Scientist: A lone tryptophan sits among the leucines and arginines of this site on an AlpA family phage regulatory protein from Sphingomonadales. The binder is a nanobody, numbered sequentially along its chain.

The target is: MTETANTQPTSPERLVYRQRDLQELLGLSRNAIERLIAEHGLSPPIQLGPRSKGWLASEVHDWLDKRKAEREQRERPERPCA

The starting binder is: QVQLVESGGGSVQAGGSLRLSCAASGNTSIVNAYGWFRQGPGKEREGVASIYRLLGDTYYTDSVKGRFTISQDNAKNTIYLQMNSLKPEDTAMYFCAGARMYDGDGPYASDFDYWGRGTQVTVSS

A model of the two together, with the target as the first chain:
Amino acid sequence: MTETANTQPTSPERLVYRQRDLQELLGLSRNAIERLIAEHGLSPPIQLGPRSKGWLASEVHDWLDKRKAEREQRERPERPCA
Amino acid sequence: QVQLVESGGGSVQAGGSLRLSCAASGNTSIVNAYGWFRQGPGKEREGVASIYRLLGDTYYTDSVKGRFTISQDNAKNTIYLQMNSLKPEDTAMYFCAGARMYDGDGPYASDFDYWGRGTQVTVSS
Repeated sequence: MTETANTQPTSPERLVYRQRDLQELLGLSRNAIERLIAEHGLSPPIQLGPRSKGWLASEVHDWLDKRKAEREQRERPERPCA
Repeated sequence: QVQLVESGGGSVQAGGSLRLSCAASGNTSIVNAYGWFRQGPGKEREGVASIYRLLGDTYYTDSVKGRFTISQDNAKNTIYLQMNSLKPEDTAMYFCAGARMYDGDGPYASDFDYWGRGTQVTVSS
């Protein structure tokens, strides 16, 4: 079940995540983020200016939704651990 | 501000099974990965298994693949290690650990910020 009004907190939606913001959002190191881009379909950052880049929040959230759906599809009806 | 308490250790014959539990409390919302580590007598601590909390991805060291399973119950803030087909080489003190920033390639102790006191597992021949 993925109808989720499960979005960001009630504060205004952020349109762009910078490197540190994305790391804190996902709880992952810089190297882990790079692997997600290279190997797991996370969109790379976009150029915002001459020395400025970031991730579109919509693309990060779409990627998260895709990964959650993949997890649910692949989970076999396994025995619960307990 | 995060406490981790392991339980479920003990003595068992080779081939047996044990299930370790780790109860997490405190500010657990900042923990993004959990891991199990072990330290045998006279050995360095090694990573055993880890789980990325948000998406459930897991990693296992080669020596336990197929025998050990890490899992989480986020509603109870509890992490488990099911250990099957135990061998004397699995004898060690087992530690639960939590990380704010997970590197994703498996549990490296330097990436984990919070540690339990450990629970002893002893496997007899």

Colleague: Structures and binding effects alike are a prediction model's presumably reasonable guesses, not measurements. Each mutant is compared with the parent, the best design so far.

Scientist: Would Y102W, in the binder's CDR3, be a step backward?

Colleague: No, a predicted step forward, and it becomes the parent. Both rings rest against target L28, with the backbone hydrogen-bonded to target G27 and S29. Tryptophan adds a bond to S29, and binder D103 and G104 gain bonds to target N31, A32 and R35. A better-seated loop may outweigh the loss of binder D105's salt bridge to R35.

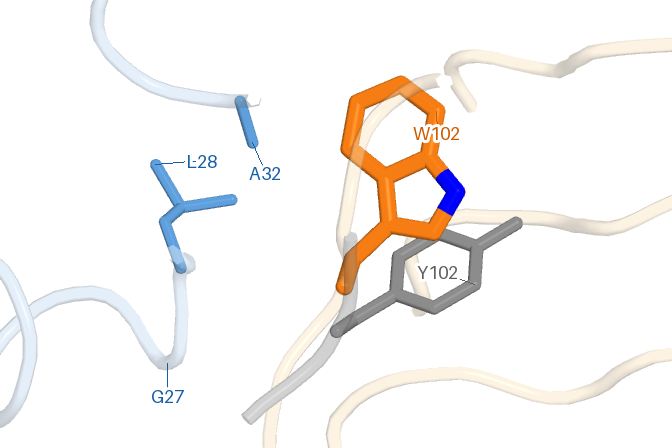
Y102W, with the old side chain gray, the new one orange, and target G27, L28 and A32 blue. Here and below, any dashes link polar atoms that lie close in one sampled model; the text counts only contacts that most of the models share.

Scientist: Is binding lower or higher after L55M in CDR2?

Colleague: Far lower, by prediction. Leucine nestles against that tryptophan, target W63, along with L64 and R67. With methionine, no reliable binding arrangement emerges. Both are hydrophobic, so leucine's branched shape probably matters.

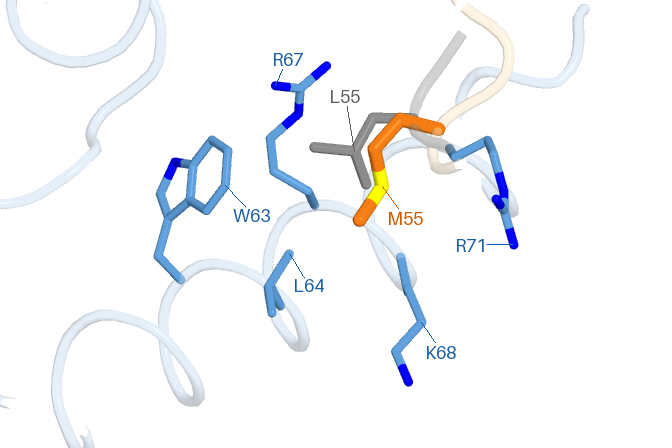
L55M beside target W63, L64, R67, K68 and R71.

Scientist: How would you describe the impact of G104T in CDR3?

Colleague: Strongly negative, the model suggests. Glycine's backbone hydrogen-bonds to target R35. Threonine instead leans on target A32 and R35, while binder D103 loses its bonds to target N31 and A32. A branched residue may distort a turn that glycine makes easily.

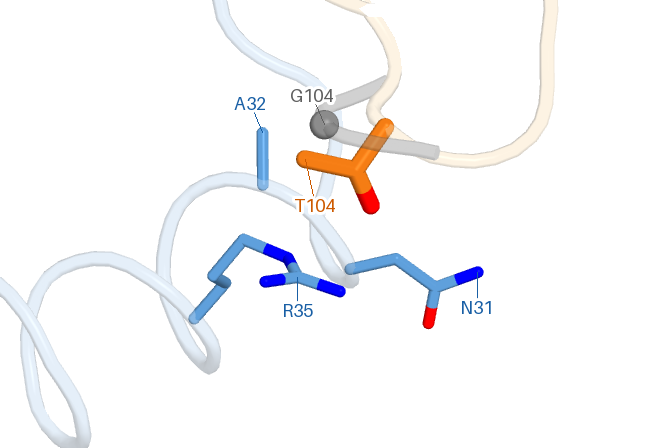
G104T beside target N31, A32 and R35.

Scientist: Is binding preserved next door, in the D103H mutant?

Colleague: Preserved and improved in the prediction, so it is carried forward. Aspartate hydrogen-bonds to target S29, N31 and A32. Histidine lies against S29 and keeps only the backbone bond to N31. The contacts don't readily explain the gain.

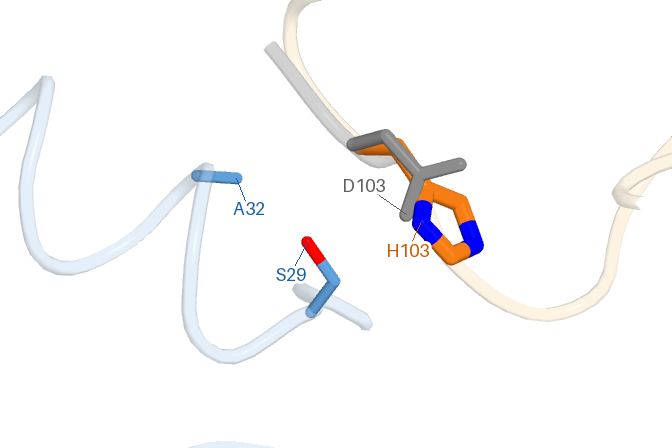
D103H beside target S29 and A32.

Scientist: Does L54N, in CDR2, make the association less stable?

Colleague: Yes, the modelled association is less stable. Either residue makes a backbone hydrogen bond to target R71, but binder H103 and D105 both lose their bonds to target N31. The polar side chain may shift how the whole binder sits.

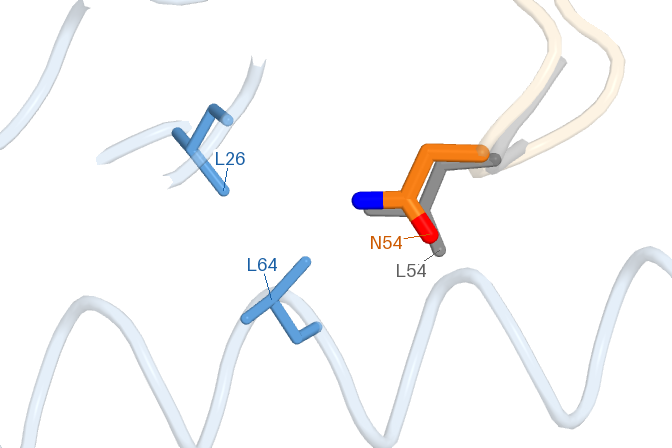
L54N beside target L26 and L64.

Scientist: Assess whether D105F, in CDR3, damages binding.

Colleague: It does; predicted binding suffers badly. Aspartate hydrogen-bonds to target N31, whereas phenylalanine only grazes N31 and R35. Binder Y59 gains a bond to R35, but binder H103 lets go of N31, and binder M101 of target Q23. The ring apparently sacrifices a polar contact for little packing.

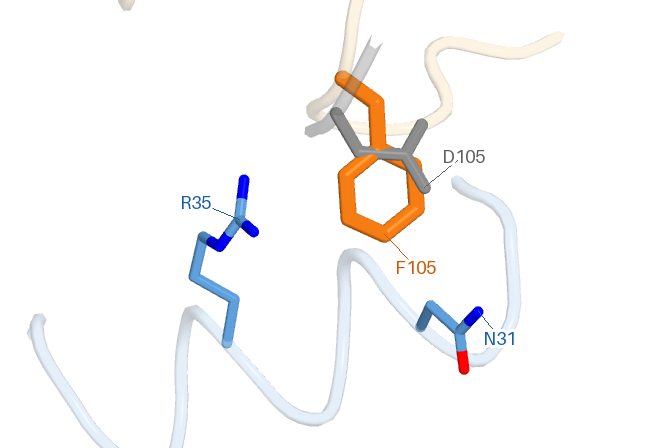
D105F beside target N31 and R35.

Scientist: Would D105E be a step backward?

Colleague: Yes, computed binding worsens. Glutamate trades the hydrogen bond to target N31 for a salt bridge with target R35, and binder M101 again leaves target Q23. The charge is unchanged, so aspartate's shorter reach seems to suit this spot.

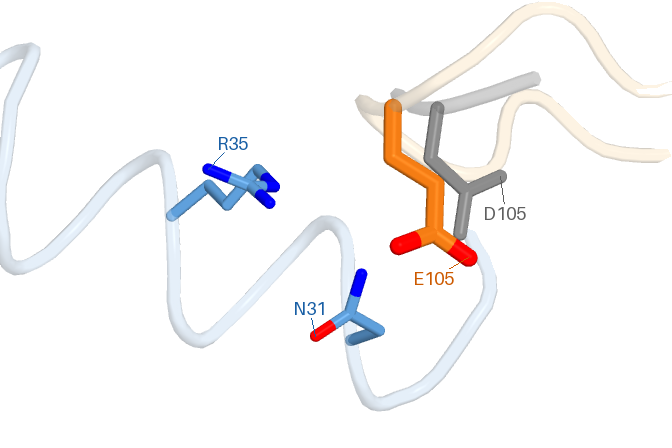
D105E beside target N31 and R35.

Scientist: Is binding lower or higher after Y52L in CDR2?

Colleague: Much lower, as modelled. Tyrosine hydrogen-bonds to the backbone of target L26 and sits against target L28, while the mutant cannot be placed with confidence. Leucine lacks both hydroxyl and ring, and either loss could matter.

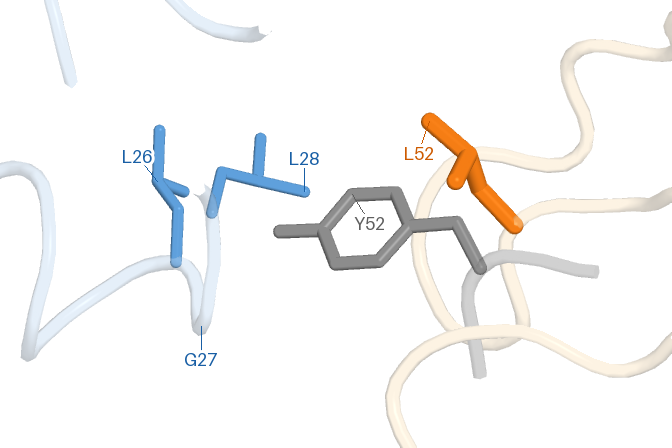
Y52L beside target L26, G27 and L28.

Scientist: What is the impact of R100I in CDR3?

Colleague: Very negative, by prediction. Both residues merely brush target G27, though binder M101 loses its contact with target Q23. That hardly explains so large a drop. Perhaps arginine supports the loop's shape.

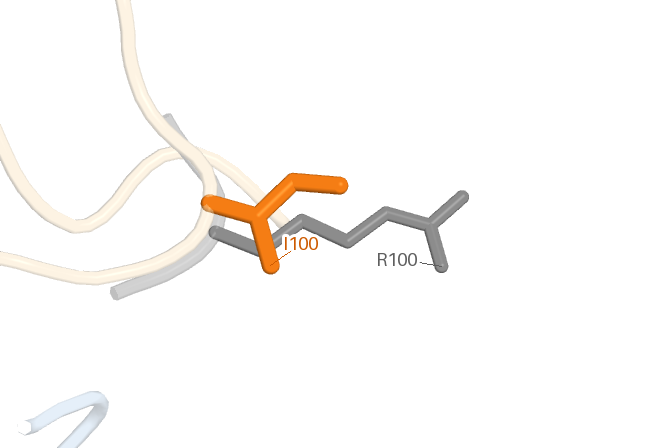
R100I, with no target residue close enough to be drawn.

Scientist: Is binding preserved with the CDR2 substitution D57Y?

Colleague: Preserved and expected to improve, making this the new parent. Aspartate's salt bridge with target R67 gives way to tyrosine lying against target L36 and H40. Binder L55 now reaches target K68, and binder framework residue Q72 hydrogen-bonds to target E75. CDR3 gives up contacts with target Q23 and N31, but the new packing plausibly outweighs those losses.

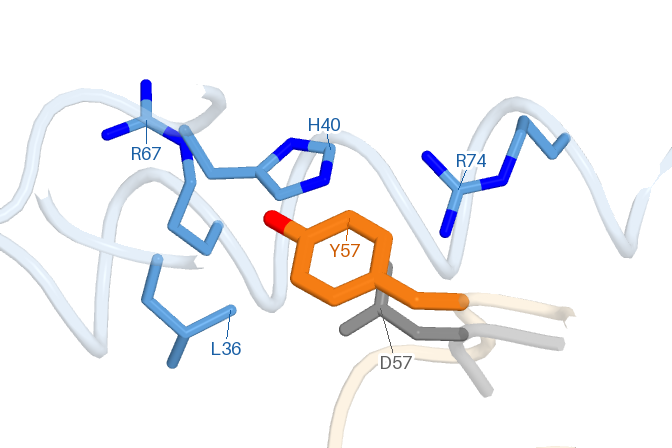
D57Y beside target L36, H40, R67 and R74.

Scientist: Does Y57P make the association less stable?

Colleague: Yes, far less stable in the model. Where tyrosine covers target L36 and H40, proline leaves no dependable picture of the complex. It removes the aromatic ring and constrains the backbone, which may deform CDR2.

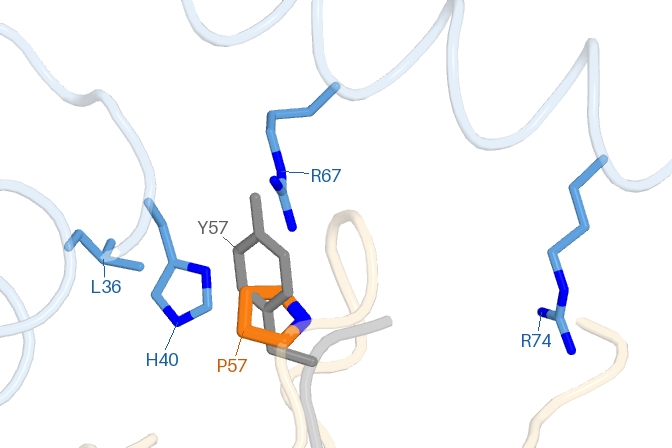
Y57P beside target L36, H40, R67 and R74.

Scientist: Assess whether R53K, also in CDR2, damages binding.

Colleague: It doesn't; predicted binding is about the same, and the parent stays. Either residue only skims target R71. Binder Q72 settles against target E75 and binder H103 regains its bond to target N31, without clear benefit. A peripheral swap that keeps the charge probably disturbs little.

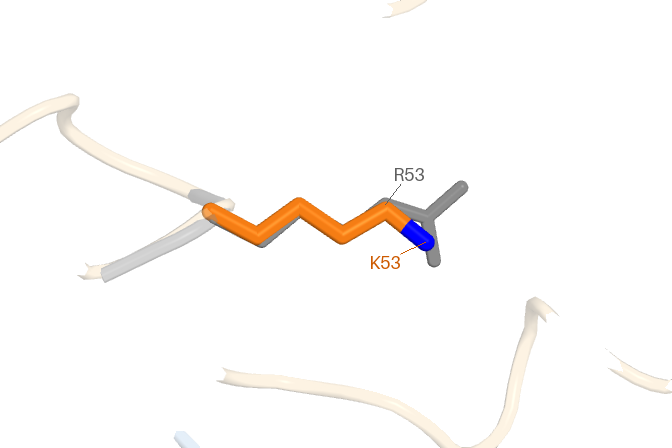
R53K, with no target residue near enough to be drawn.

Scientist: Would L54D be a step backward?

Colleague: Yes, computed binding worsens sharply. In this parent, leucine touches target L64 and K68 besides making its backbone bond to target R71. The aspartate mutant finds no convincing placement. Taken with L54N, this suggests a need for nonpolar surface, despite the positive charges nearby.

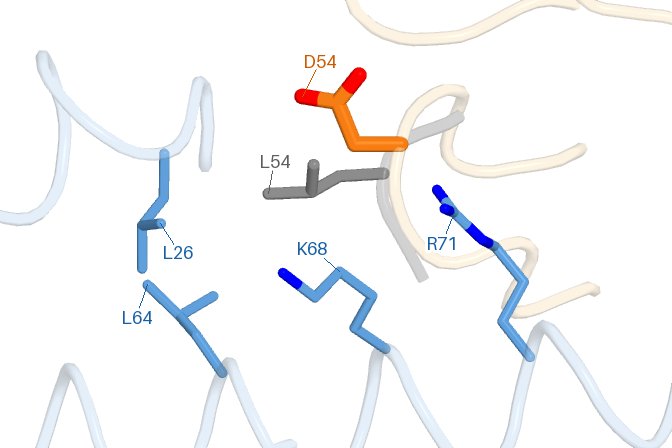
L54D beside target L26, L64, K68 and R71.

Scientist: Is binding lower or higher after Y57N?

Colleague: Far lower, the model predicts. Asparagine scarcely reaches target L36 and H40, where tyrosine rests, and binder L55 loses target K68. With aspartate, proline and asparagine all trailing tyrosine, a large ring seems useful for spanning this gap.

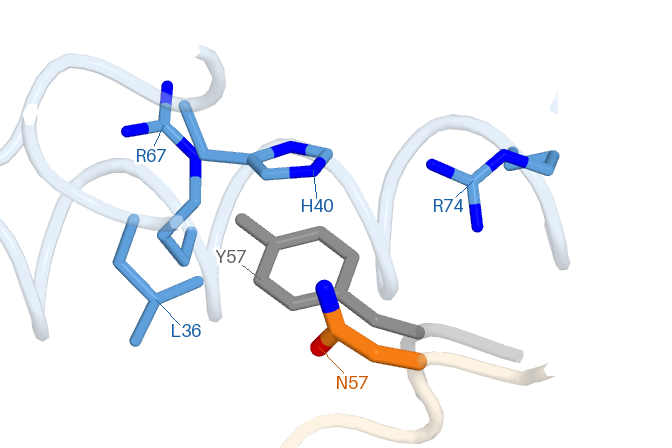
Y57N beside target L36, H40, R67 and R74.

Scientist: How would you describe the impact of L55D?

Colleague: Severely negative for predicted binding. Leucine fits against target W63, L64, R67 and K68, with a backbone bond to target R74; aspartate yields no trustworthy complex. Arginine and lysine have long nonpolar stems, so this patch is probably greasier than its charge suggests, and costly for burying a carboxylate.

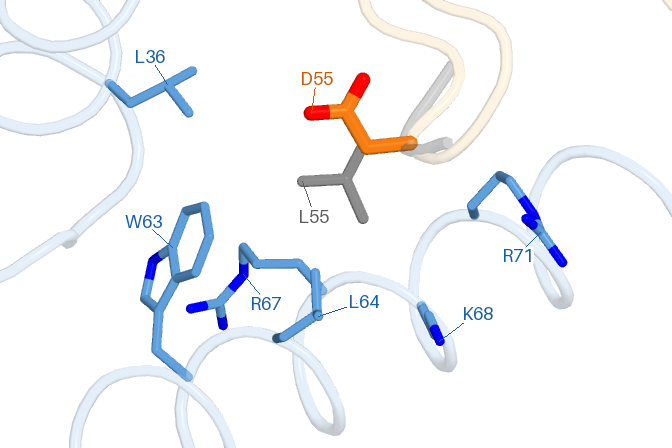
L55D laid onto the parent's pose, with target L36, W63, L64, R67, K68 and R71.

Scientist: Is binding preserved in the CDR3 mutant H103W?

Colleague: No, it's greatly reduced in the prediction. Histidine sits against target S29, while the tryptophan mutant's placement is uncertain. Aspartate and histidine are both accommodated here, so the double ring may simply be too bulky.

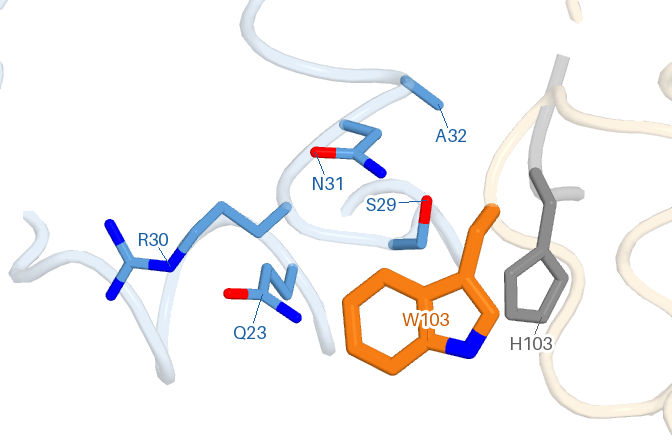
H103W laid onto the parent's pose, with target Q23, S29, R30, N31 and A32.

Scientist: Which design comes out best overall?

Colleague: The one carrying Y102W, D103H and D57Y. It is predicted to bind far better than the starting binder, with moderate confidence in the modelled interface.

Its sequence is: QVQLVESGGGSVQAGGSLRLSCAASGNTSIVNAYGWFRQGPGKEREGVASIYRLLGYTYYTDSVKGRFTISQDNAKNTIYLQMNSLKPEDTAMYFCAGARMWHGDGPYASDFDYWGRGTQVTVSS

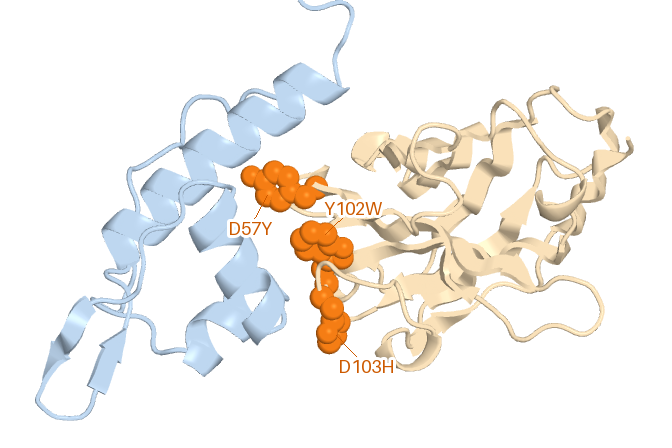
The final complex, with the target pale blue, the binder pale orange, and side chains that differ from the start as orange spheres.

Scientist: So what does this target want from a binder?

Colleague: The predictions favor two gripping surfaces. In CDR2, they favor leucines at 54 and 55 against the target helix bearing W63, L64, R67 and K68. Tyrosines flank them, at 52 for target L26 and L28, and at 57 for target L36 and H40.

In CDR3, they favor tryptophan at 102, lying with binder M101 against target L28 while its backbone pairs with target G27 and S29. Then come a medium-sized histidine at 103, glycine at 104 for its backbone bond to target R35, and a short aspartate at 105. Binder R100 looks worth keeping despite making little contact, whereas 53 accepts arginine or lysine.

They disfavor small polar residues at 54 and 57, proline at 57, aspartate or even methionine at 55, leucine at 52, and added bulk from 103 to 105. Although the site is rich in positive residues, the predictions favor well-fitted packing and backbone hydrogen bonds over added negative charge.